The target is a bacterial addiction module antidote protein of the HigA family: MIRVPTHREPTHPGEMLLEEFLQPMDITQRELAAAIHVPYQRINELVNKKRGVTPSTALRLARFFGVSADFWLNLQMRWDLFKAE

The starting antibody Fv, with heavy (H:) and light (L:) chains each numbered sequentially, is: VH: QVQLVESGGGVVRPGRSLRLSCAASGFTISKSSMNWVRQAPGKGLEWVAYILHFFALTYYRDSVKGRFTISRDDSKNTLYLQMNSLRTEDTAVYYCARDDSLEGNGQENYDAMGVWGLGTTVTVSS VL: DIVMTQSPLSLSVTPGEPASISCRSSQSLLEPDEDLDVDWYLQKPGHSPQLLIYLISNRFSGVPDRFSGSGSGTEYTLKISRVEAEDVGVYYCMQFNYSKSTFGQGTKLEIK

The predicted pose of the binder on its target:
């Protein structure tokens, strides 16, 4: 039996970051980049789904937002699996 | 008209304190991230401190960390730099600068220092 | 800390001729295909600094199109296609990574 997604594409970690963290907390992308010590372009590309979250970025996000790094990495894994189909 | 005006500079001896002010007009200071940038006589620009509008998180260059405090008073629409334990190497013109929200390359919400004050001079000497 | 090194530190240009200023970072802790967030500023004699170029290649409002920026990785360039007398001043690159902004040393542009 072939396993295929039964609904729309999974939530990209960048979409999660933008809609569930940055927007509700009124944090700009530049401000997040400053706070977690990464380039602005990394955050912008992530929220626009042009870049994935790496382990390094996941650890920085986890420290800042107080969620586990696995939270971000699991979102990325589900996205990568969906795109490979 | 958007404007930033610094004040509070002066001549002081090493080890003393000064408080710089940056009065903002034409915009609400609490909605922008703000910078202090300094320039020693005959030298280049040197970033000093940054305050994010979010949670008022603050960042400093290593050489001033623990001695300088960036802050703002939203009711007075004014940015501050409290400078303690001043050293001769802190002698400079101090500028405040506002991050402007900018668009480009199809990217959104990039910020860069688009509005600058005229500067205030701090001289630390014996 | 990232050190931004500008070259040349001084430049004397005949009006109407091009000018090029480079800026190189001391290190790259970038992911693959990632660039630094580089801005360019001009300080005219007796004036406060003013933003010219932001995020490598975008001109700030009111900046003439003879100014252009480019670069990737650890190498960034500001070009002026035809230098005019009003372009005299000191040019600075600046990077914003790791929550610390760092300016280059400055490049003084003069008219021959």
């Amino acid at each position: 039996m072939i396993r295929v997604p039964t609904h729309r594409e999974p939530t990209h970690p960048g979409e999660m970051l933008l809609e569930e963290f940055l927007q509700p907390m009124d944090i700009t992308q530049r401000e997040l980049a400053a706070a977690i010590h990464v380039p602005y372009q990394r955050i912008n590309e992530l929220v626009n789904k042009k870049r994935g979250v790496t382990p390094s970025t996941a650890l920085r996000l986890a420290r800042f937002f107080g969620v586990s790094a696995d939270f971000w990495l699991n979102l990325q894994m589900r996205w990568d699996l969906f795109k490979a189909e | 008209q958007v404007q930033l005006v610094e004040s509070g500079g002066g001549v002081v001896r090493p080890g003393r304190s000064l408080r710089l002010s940056c009065a903002a007009s034409g915009f609400t200071i609490s909605k922008s991230s703000m910078n202090w940038v300094r320039q020693a006589p005959g030298k280049g620009l040197e970033w000093v401190a940054y305050i994010l509008h979010f949670f008022a998180l603050t960042y400093y260059r290593d050489s001033v960390k623990g001695r300088f405090t960036i802050s703002r008073d939203d009711s007075k629409n004014t940015l501050y730099l409290q400078m303690n334990s001043l050293r001769t190497e802190d002698t400079a013109v101090y500028y405040c600068a506002r991050d402007d929200s900018l668009e480009g390359n199809g990217q959104e919400n990039y910020d860069a220092m688009g509005v600058w004050g005229l500067g205030t001079t701090v001289t630390v000497s014996s | 800390d990232i050190v931004m090194t500008q070259s040349p530190l001084s430049l004397s240009v005949t009006p109407g001729e091009p000018a090029s200023i480079s800026c190189r970072s001391s290190q790259s802790l970038l992911e693959p295909d990632e660039d630094l967030d580089v801005d360019w500023y001009l300080q005219k004699p007796g004036h406060s600094p003013q933003l010219l170029i932001y995020l490598i290649s975008n001109r700030f409002s009111g900046v003439p199109d003879r100014f252009s920026g480019s670069g990737s990785g650890t190498e960034y360039t500001l070009k002026i296609s035809r230098v005019e007398a009003e372009d005299v001043g000191v040019y600075y690159c600046m990077q914003f990574n790791y929550s610390k902004s760092t300016f280059g040393q400055g490049t003084k542009l003069e008219i021959k």

Every structure and outcome here is a computed prediction, and none comes from a measurement.

Round 1 makes L:E34R, reversing a charge in CDR-L1. The starting design, our first reference, cannot be placed reliably on the target, so the glutamate has no known partners. The mutation is predicted to destabilize the complex and is dropped. The arginine variant cannot be placed either, leaving no contacts to explain the result.

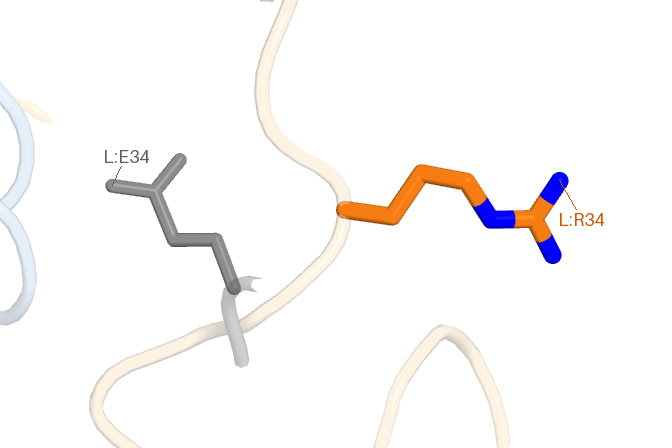
L:E34R, with the old binder overlaid on the new pose, the old side chain gray and the new one orange; target residues, blue elsewhere, are too distant to draw. These views use one predicted model apiece and draw its polar contacts as dashes; the text follows the consensus of the predictions, so the two can differ.

In round 2, L:F96Y adds a hydroxyl to a CDR-L3 ring whose contacts are likewise unknown. The prediction is a less stable complex, so phenylalanine stays. The binding pose remains uncertain, and so does the reason.

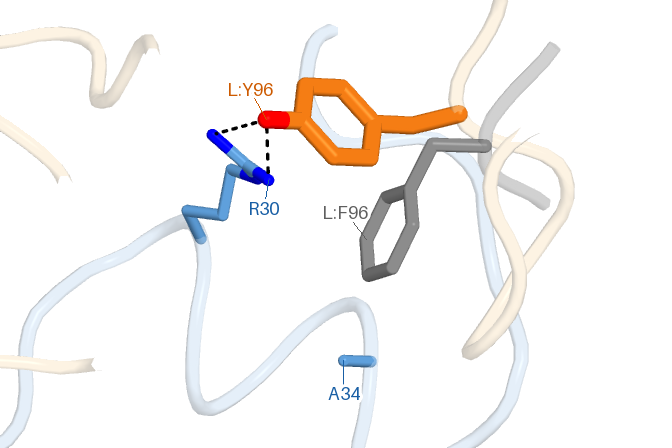
L:F96Y beside target R30 and A34.

Round 3 tries H:S101K, replacing a short CDR-H3 serine, also without assignable contacts, with a long, positively charged side chain. This is predicted to stabilize the complex, and the variant becomes the reference. The antibody now takes a well-defined pose, in which H:K101 forms a salt bridge with target D26, hydrogen bonds to that residue's backbone and rests against T28. Lysine probably has both the reach and the charge to anchor CDR-H3 at this acidic spot on a target loop.

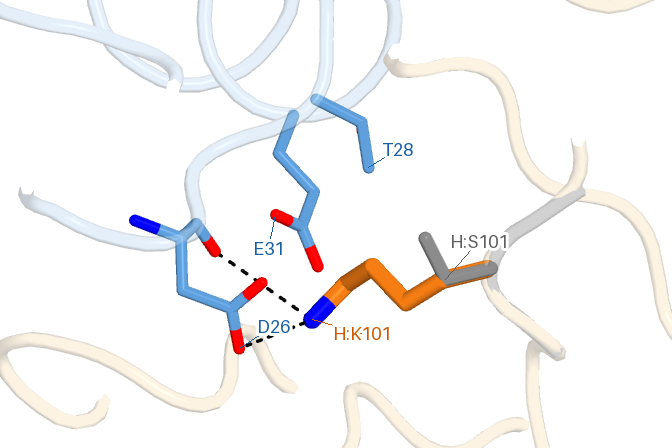
H:S101K with target D26, T28 and E31, the old binder overlaid on the new pose.

CDR-L3 residue L:S99 lies against target A34, and round 4 enlarges it with L:S99F. The mutation is predicted to destabilize the complex severely and is discarded. The model no longer settles on a pose. A plausible reading is that a phenyl ring cannot fit where serine sits against the target helix.

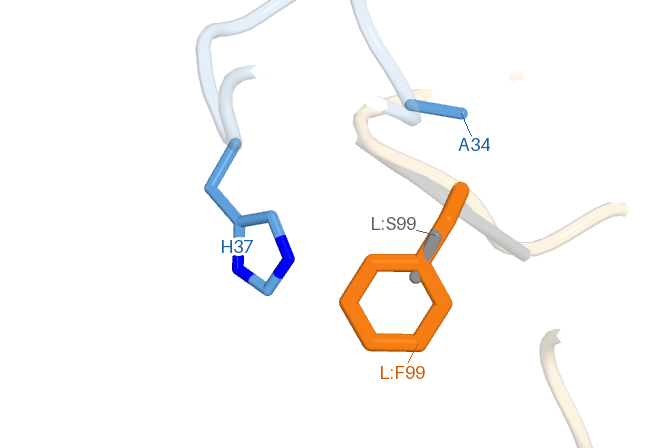
L:S99F near target A34 and H37.

Round 5 takes the same serine, with its contact to target A34, and removes the side chain through L:S99G. Predicted stability is about the same, and the reference keeps serine. Glycine only grazes A34, while L:D37 picks up a contact with target R30, so a small loss and a small gain may cancel.

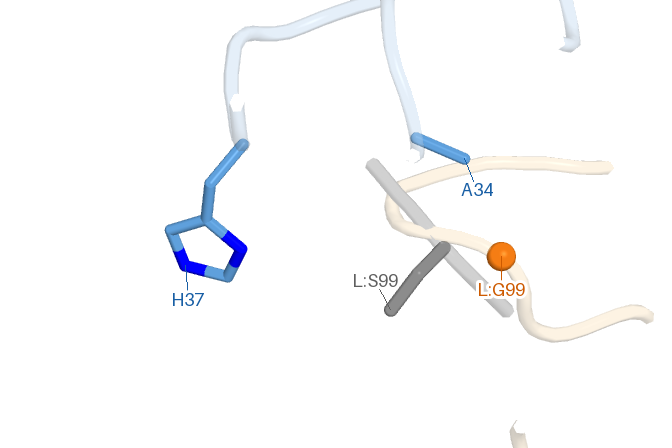
L:S99G alongside target A34 and H37.

Nearby in CDR-L3, L:N97 sits against target P39. Round 6 makes L:N97L, exchanging an amide for a hydrocarbon of similar size. A more stable complex is predicted, and the mutation is carried forward. Leucine keeps the proline contact; elsewhere, H:N109 gains packing against target Q29 and H:Y59 loses a hydrogen bond to the backbone of target A34. Proline's ring is nonpolar, which likely makes leucine a better neighbor than an amide that needs water or a hydrogen-bonding partner.

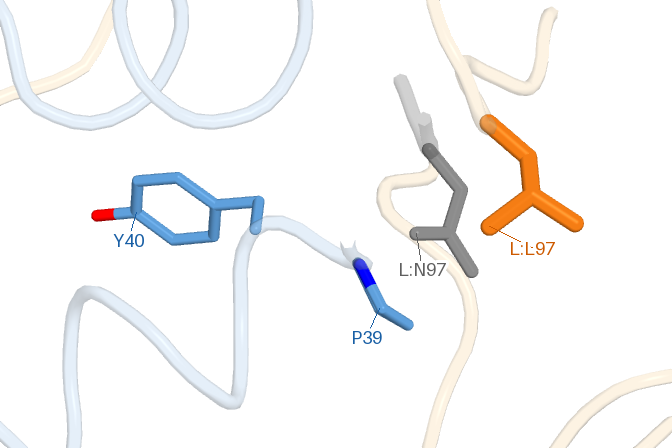
L:N97L with target P39 and Y40.

Round 7 moves to CDR-H1 with H:S33H, at a serine that hydrogen bonds to target E31. Histidine is predicted to destabilize the complex greatly, so serine remains. No dependable pose emerges for the variant. Histidine can donate hydrogen bonds too, but its ring may be too large to do so from the place the small hydroxyl occupies.

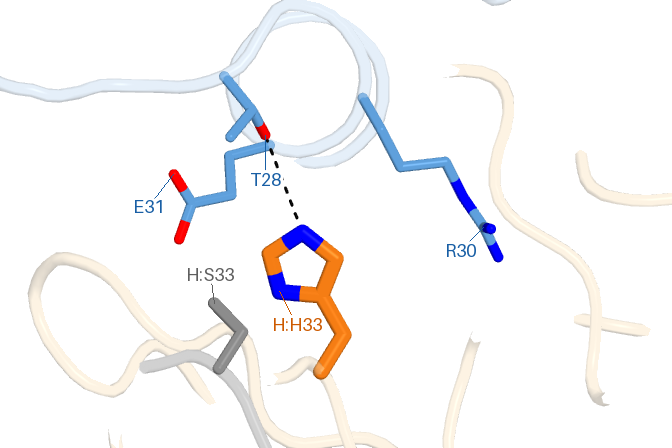
H:S33H and target residues T28, R30 and E31.

In CDR-H2, the ring of H:F54 nestles among target I27, E31, A35 and F64. Round 8 replaces it through H:F54G. The mutation is predicted to destabilize the complex and is not kept. Glycine makes no lasting contact, H:L52 loses its packing against target A35, and H:N109 loses a backbone hydrogen bond with target Q29. The neighboring H:F55 now reaches I27, but apparently cannot make up for the ring that covered this largely hydrophobic patch.

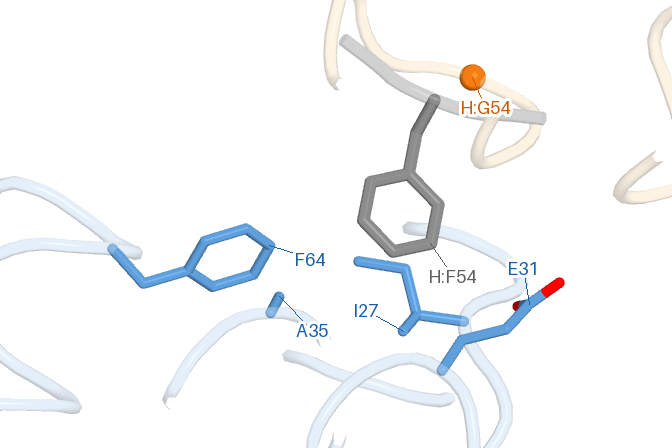
H:F54G among target I27, E31, A35 and F64.

Round 9 makes H:G104V at a CDR-H3 glycine with no consistent target contact. Valine is predicted to stabilize the complex, giving a new reference. It merely brushes target Y40, but H:N109 gains a hydrogen bond to Y40 while giving up its contact with target T28, and L:S99 gains a hydrogen bond to target H37. The benefit may be indirect: a side chain branched close to the backbone restricts a loop that glycine leaves flexible.

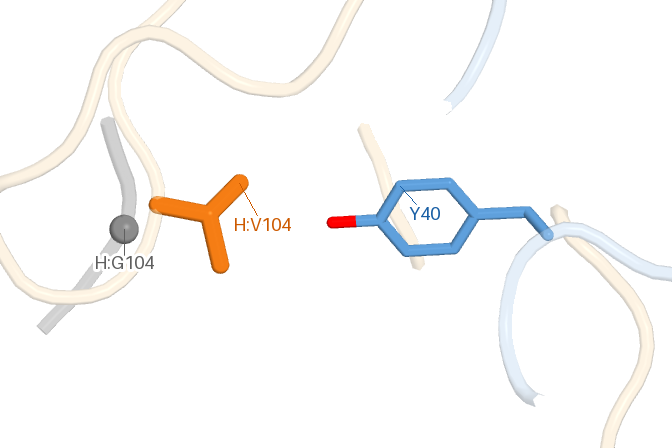
H:G104V next to target Y40.

Round 10 follows with H:V104T, swapping a methyl for a hydroxyl on the valine that skims target Y40. The predicted effect is neutral, and valine is retained. Threonine touches Y40 just as lightly. Since the two residues share a branched shape, shape seems to matter more here than polarity.

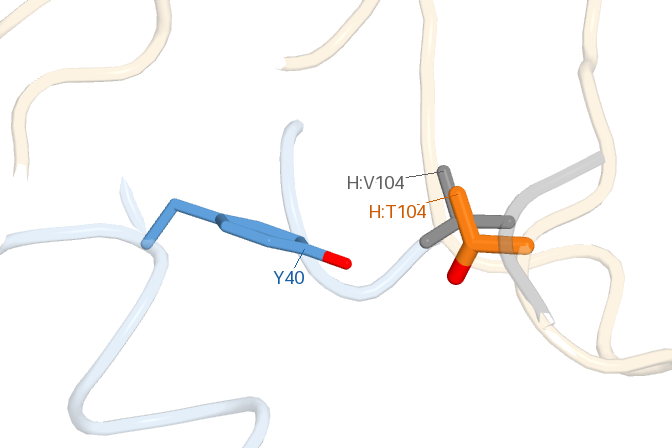
H:V104T next to target Y40.

Round 11 introduces H:D111H in CDR-H3. The aspartate hydrogen bonds to target T28, lies against T28 and E31, and has a backbone hydrogen bond to R30; its negative charge is also close to that of E31. The mutation is predicted to destabilize the complex sharply and is rejected. Histidine preserves those contacts and removes the like-charge pairing, so the local picture does not explain the loss. Farther away, L:E34 loses contact with target R42 and sits near the acidic target E45, while L:S99 gains a hydrogen bond to the backbone of target A34. The larger residue may shift how the whole antibody sits.

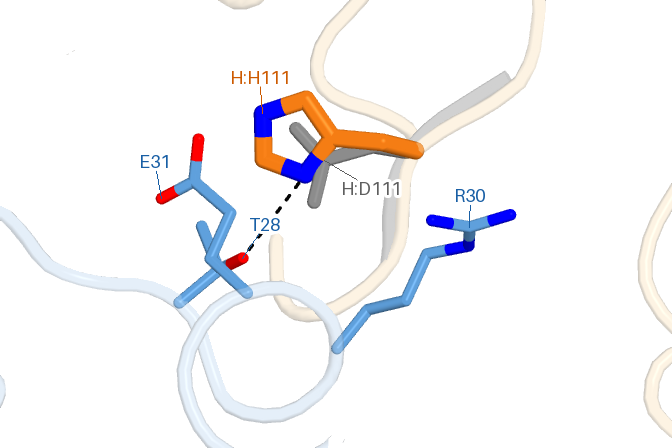
H:D111H with target T28, R30 and E31.

Next along the loop, H:A112 makes only glancing contact with target R30, and round 12 gives it a hydroxyl through H:A112S. The complex is predicted to be about as stable as before, so the reference stands. Serine is equally peripheral to R30, suggesting that its hydroxyl finds little to do. The hydrogen bond from L:S99 to target H37 disappears at no evident cost.

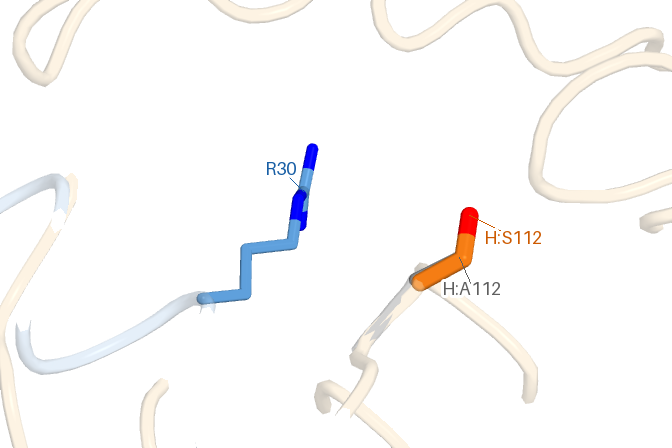
H:A112S beside target R30.

Round 13 tests H:F55Y on a CDR-H2 ring that touches target M25 and F64. Predicted stability hardly moves, and phenylalanine is kept. Tyrosine holds on to F64 but loses M25. This position may lie at the rim of the hydrophobic patch, where a hydroxyl can be tolerated.

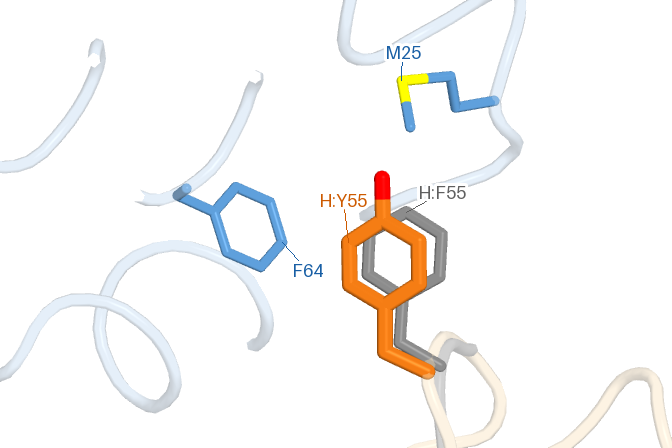
H:F55Y with target M25 and F64.

In round 14, H:N109W puts an indole ring into CDR-H3. The asparagine it replaces rests against target Q29, pairs backbone to backbone with R30 and hydrogen bonds to Y40. A large destabilization of the complex is predicted, and the mutation is set aside. Tryptophan loses both hydrogen bonds and scarcely meets Q29 and Y40, and L:S99 loses its bond to target H37. Although H:E108 gains hydrogen bonds to target N44 and N48, and H:D111 gains packing against R30, the bulky ring probably pushes the loop out of a better fit.

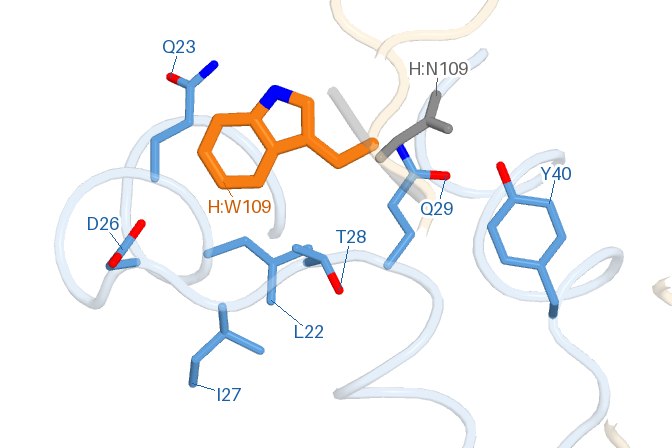
H:N109W with target L22, Q23, D26, I27, T28, Q29 and Y40.

Round 15 reverses a charge with H:D111K, at the aspartate that bonds to target T28 and R30 and sits beside the negative E31. Lysine is predicted to destabilize the complex strongly, so aspartate stays. The pose becomes too uncertain to read. Together with the histidine result, this suggests that the site needs a short or acidic side chain, perhaps because the positive R30 is also close.

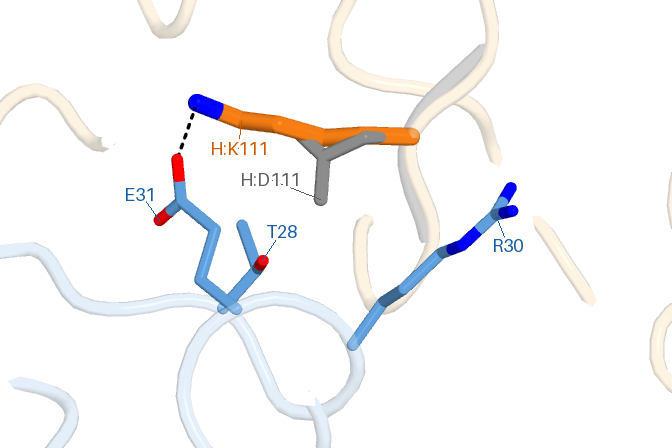
H:D111K with target T28, R30 and E31.

Round 16 applies L:S99G to the current reference, where the serine contacts target A34 and hydrogen bonds to target H37. The mutation is predicted to stabilize the complex and is adopted. Glycine itself has only a faint contact with A34, but H:L57 now meets target A35, H:Y59 regains its hydrogen bond to the A34 backbone, and H:D99 forms a salt bridge with target R30. Removing the side chain may let the heavy chain settle closer. The same mutation was neutral before L:N97L and H:G104V were present, so its effect appears to depend on the surrounding sequence.

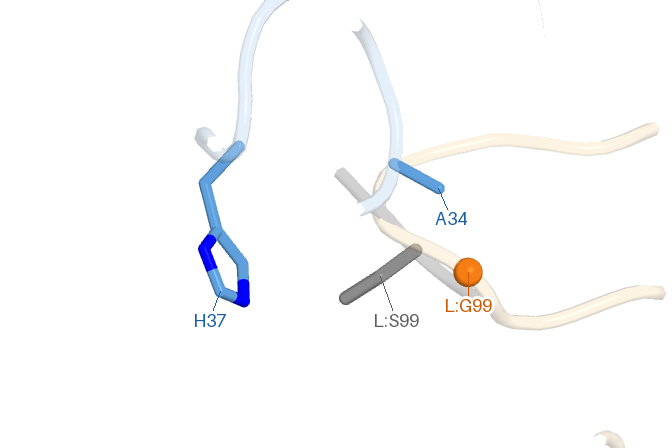
L:S99G in the current reference, with target A34 and H37.

The best design of the series carries H:S101K, H:G104V, L:N97L and L:S99G, and is predicted to form a far more stable complex than the start, with a well-defined interface: VH: QVQLVESGGGVVRPGRSLRLSCAASGFTISKSSMNWVRQAPGKGLEWVAYILHFFALTYYRDSVKGRFTISRDDSKNTLYLQMNSLRTEDTAVYYCARDDKLEVNGQENYDAMGVWGLGTTVTVSS VL: DIVMTQSPLSLSVTPGEPASISCRSSQSLLEPDEDLDVDWYLQKPGHSPQLLIYLISNRFSGVPDRFSGSGSGTEYTLKISRVEAEDVGVYYCMQFLYGKSTFGQGTKLEIK

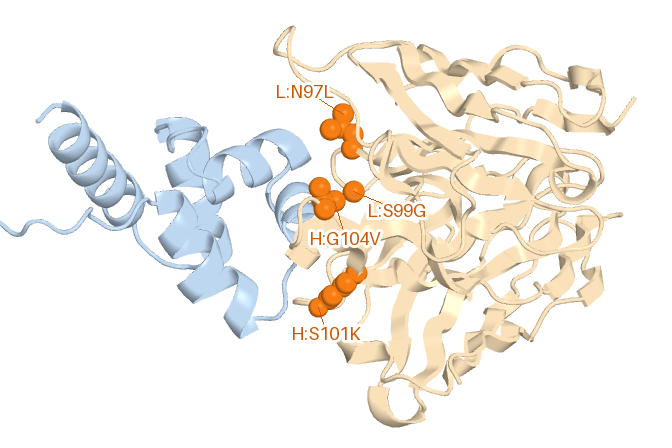
The whole final complex, with the target pale blue, the binder pale orange and the side chains that differ from the start as orange spheres.

Against this target, the predictions favor a close polar fit along the stretch from D26 to E31. That means a long cation at H:101 for D26, a small hydroxyl at H:33 for E31, asparagine at H:109 for Q29, R30 and Y40, and aspartate at H:111 for T28. Acidic residues meet the target's arginines in the final model: H:D99 pairs with R30, and L:E34 with R42 and R51, which may be why L:E34R fares poorly.

The nonpolar surfaces favor an aromatic ring at H:54, over target I27, A35 and F64, and leucine at L:97, against target P39. Phenylalanine is preferred to tyrosine at L:96, a small branched residue suits H:104, and glycine suits L:99 once the other mutations are in place. Adding a hydroxyl at H:55 or H:112 brings no predicted gain. The changes to avoid are stripping the ring from H:54 and, above all, placing large side chains at H:33, H:109, H:111 or L:99, even when their charge seems to complement a nearby target residue.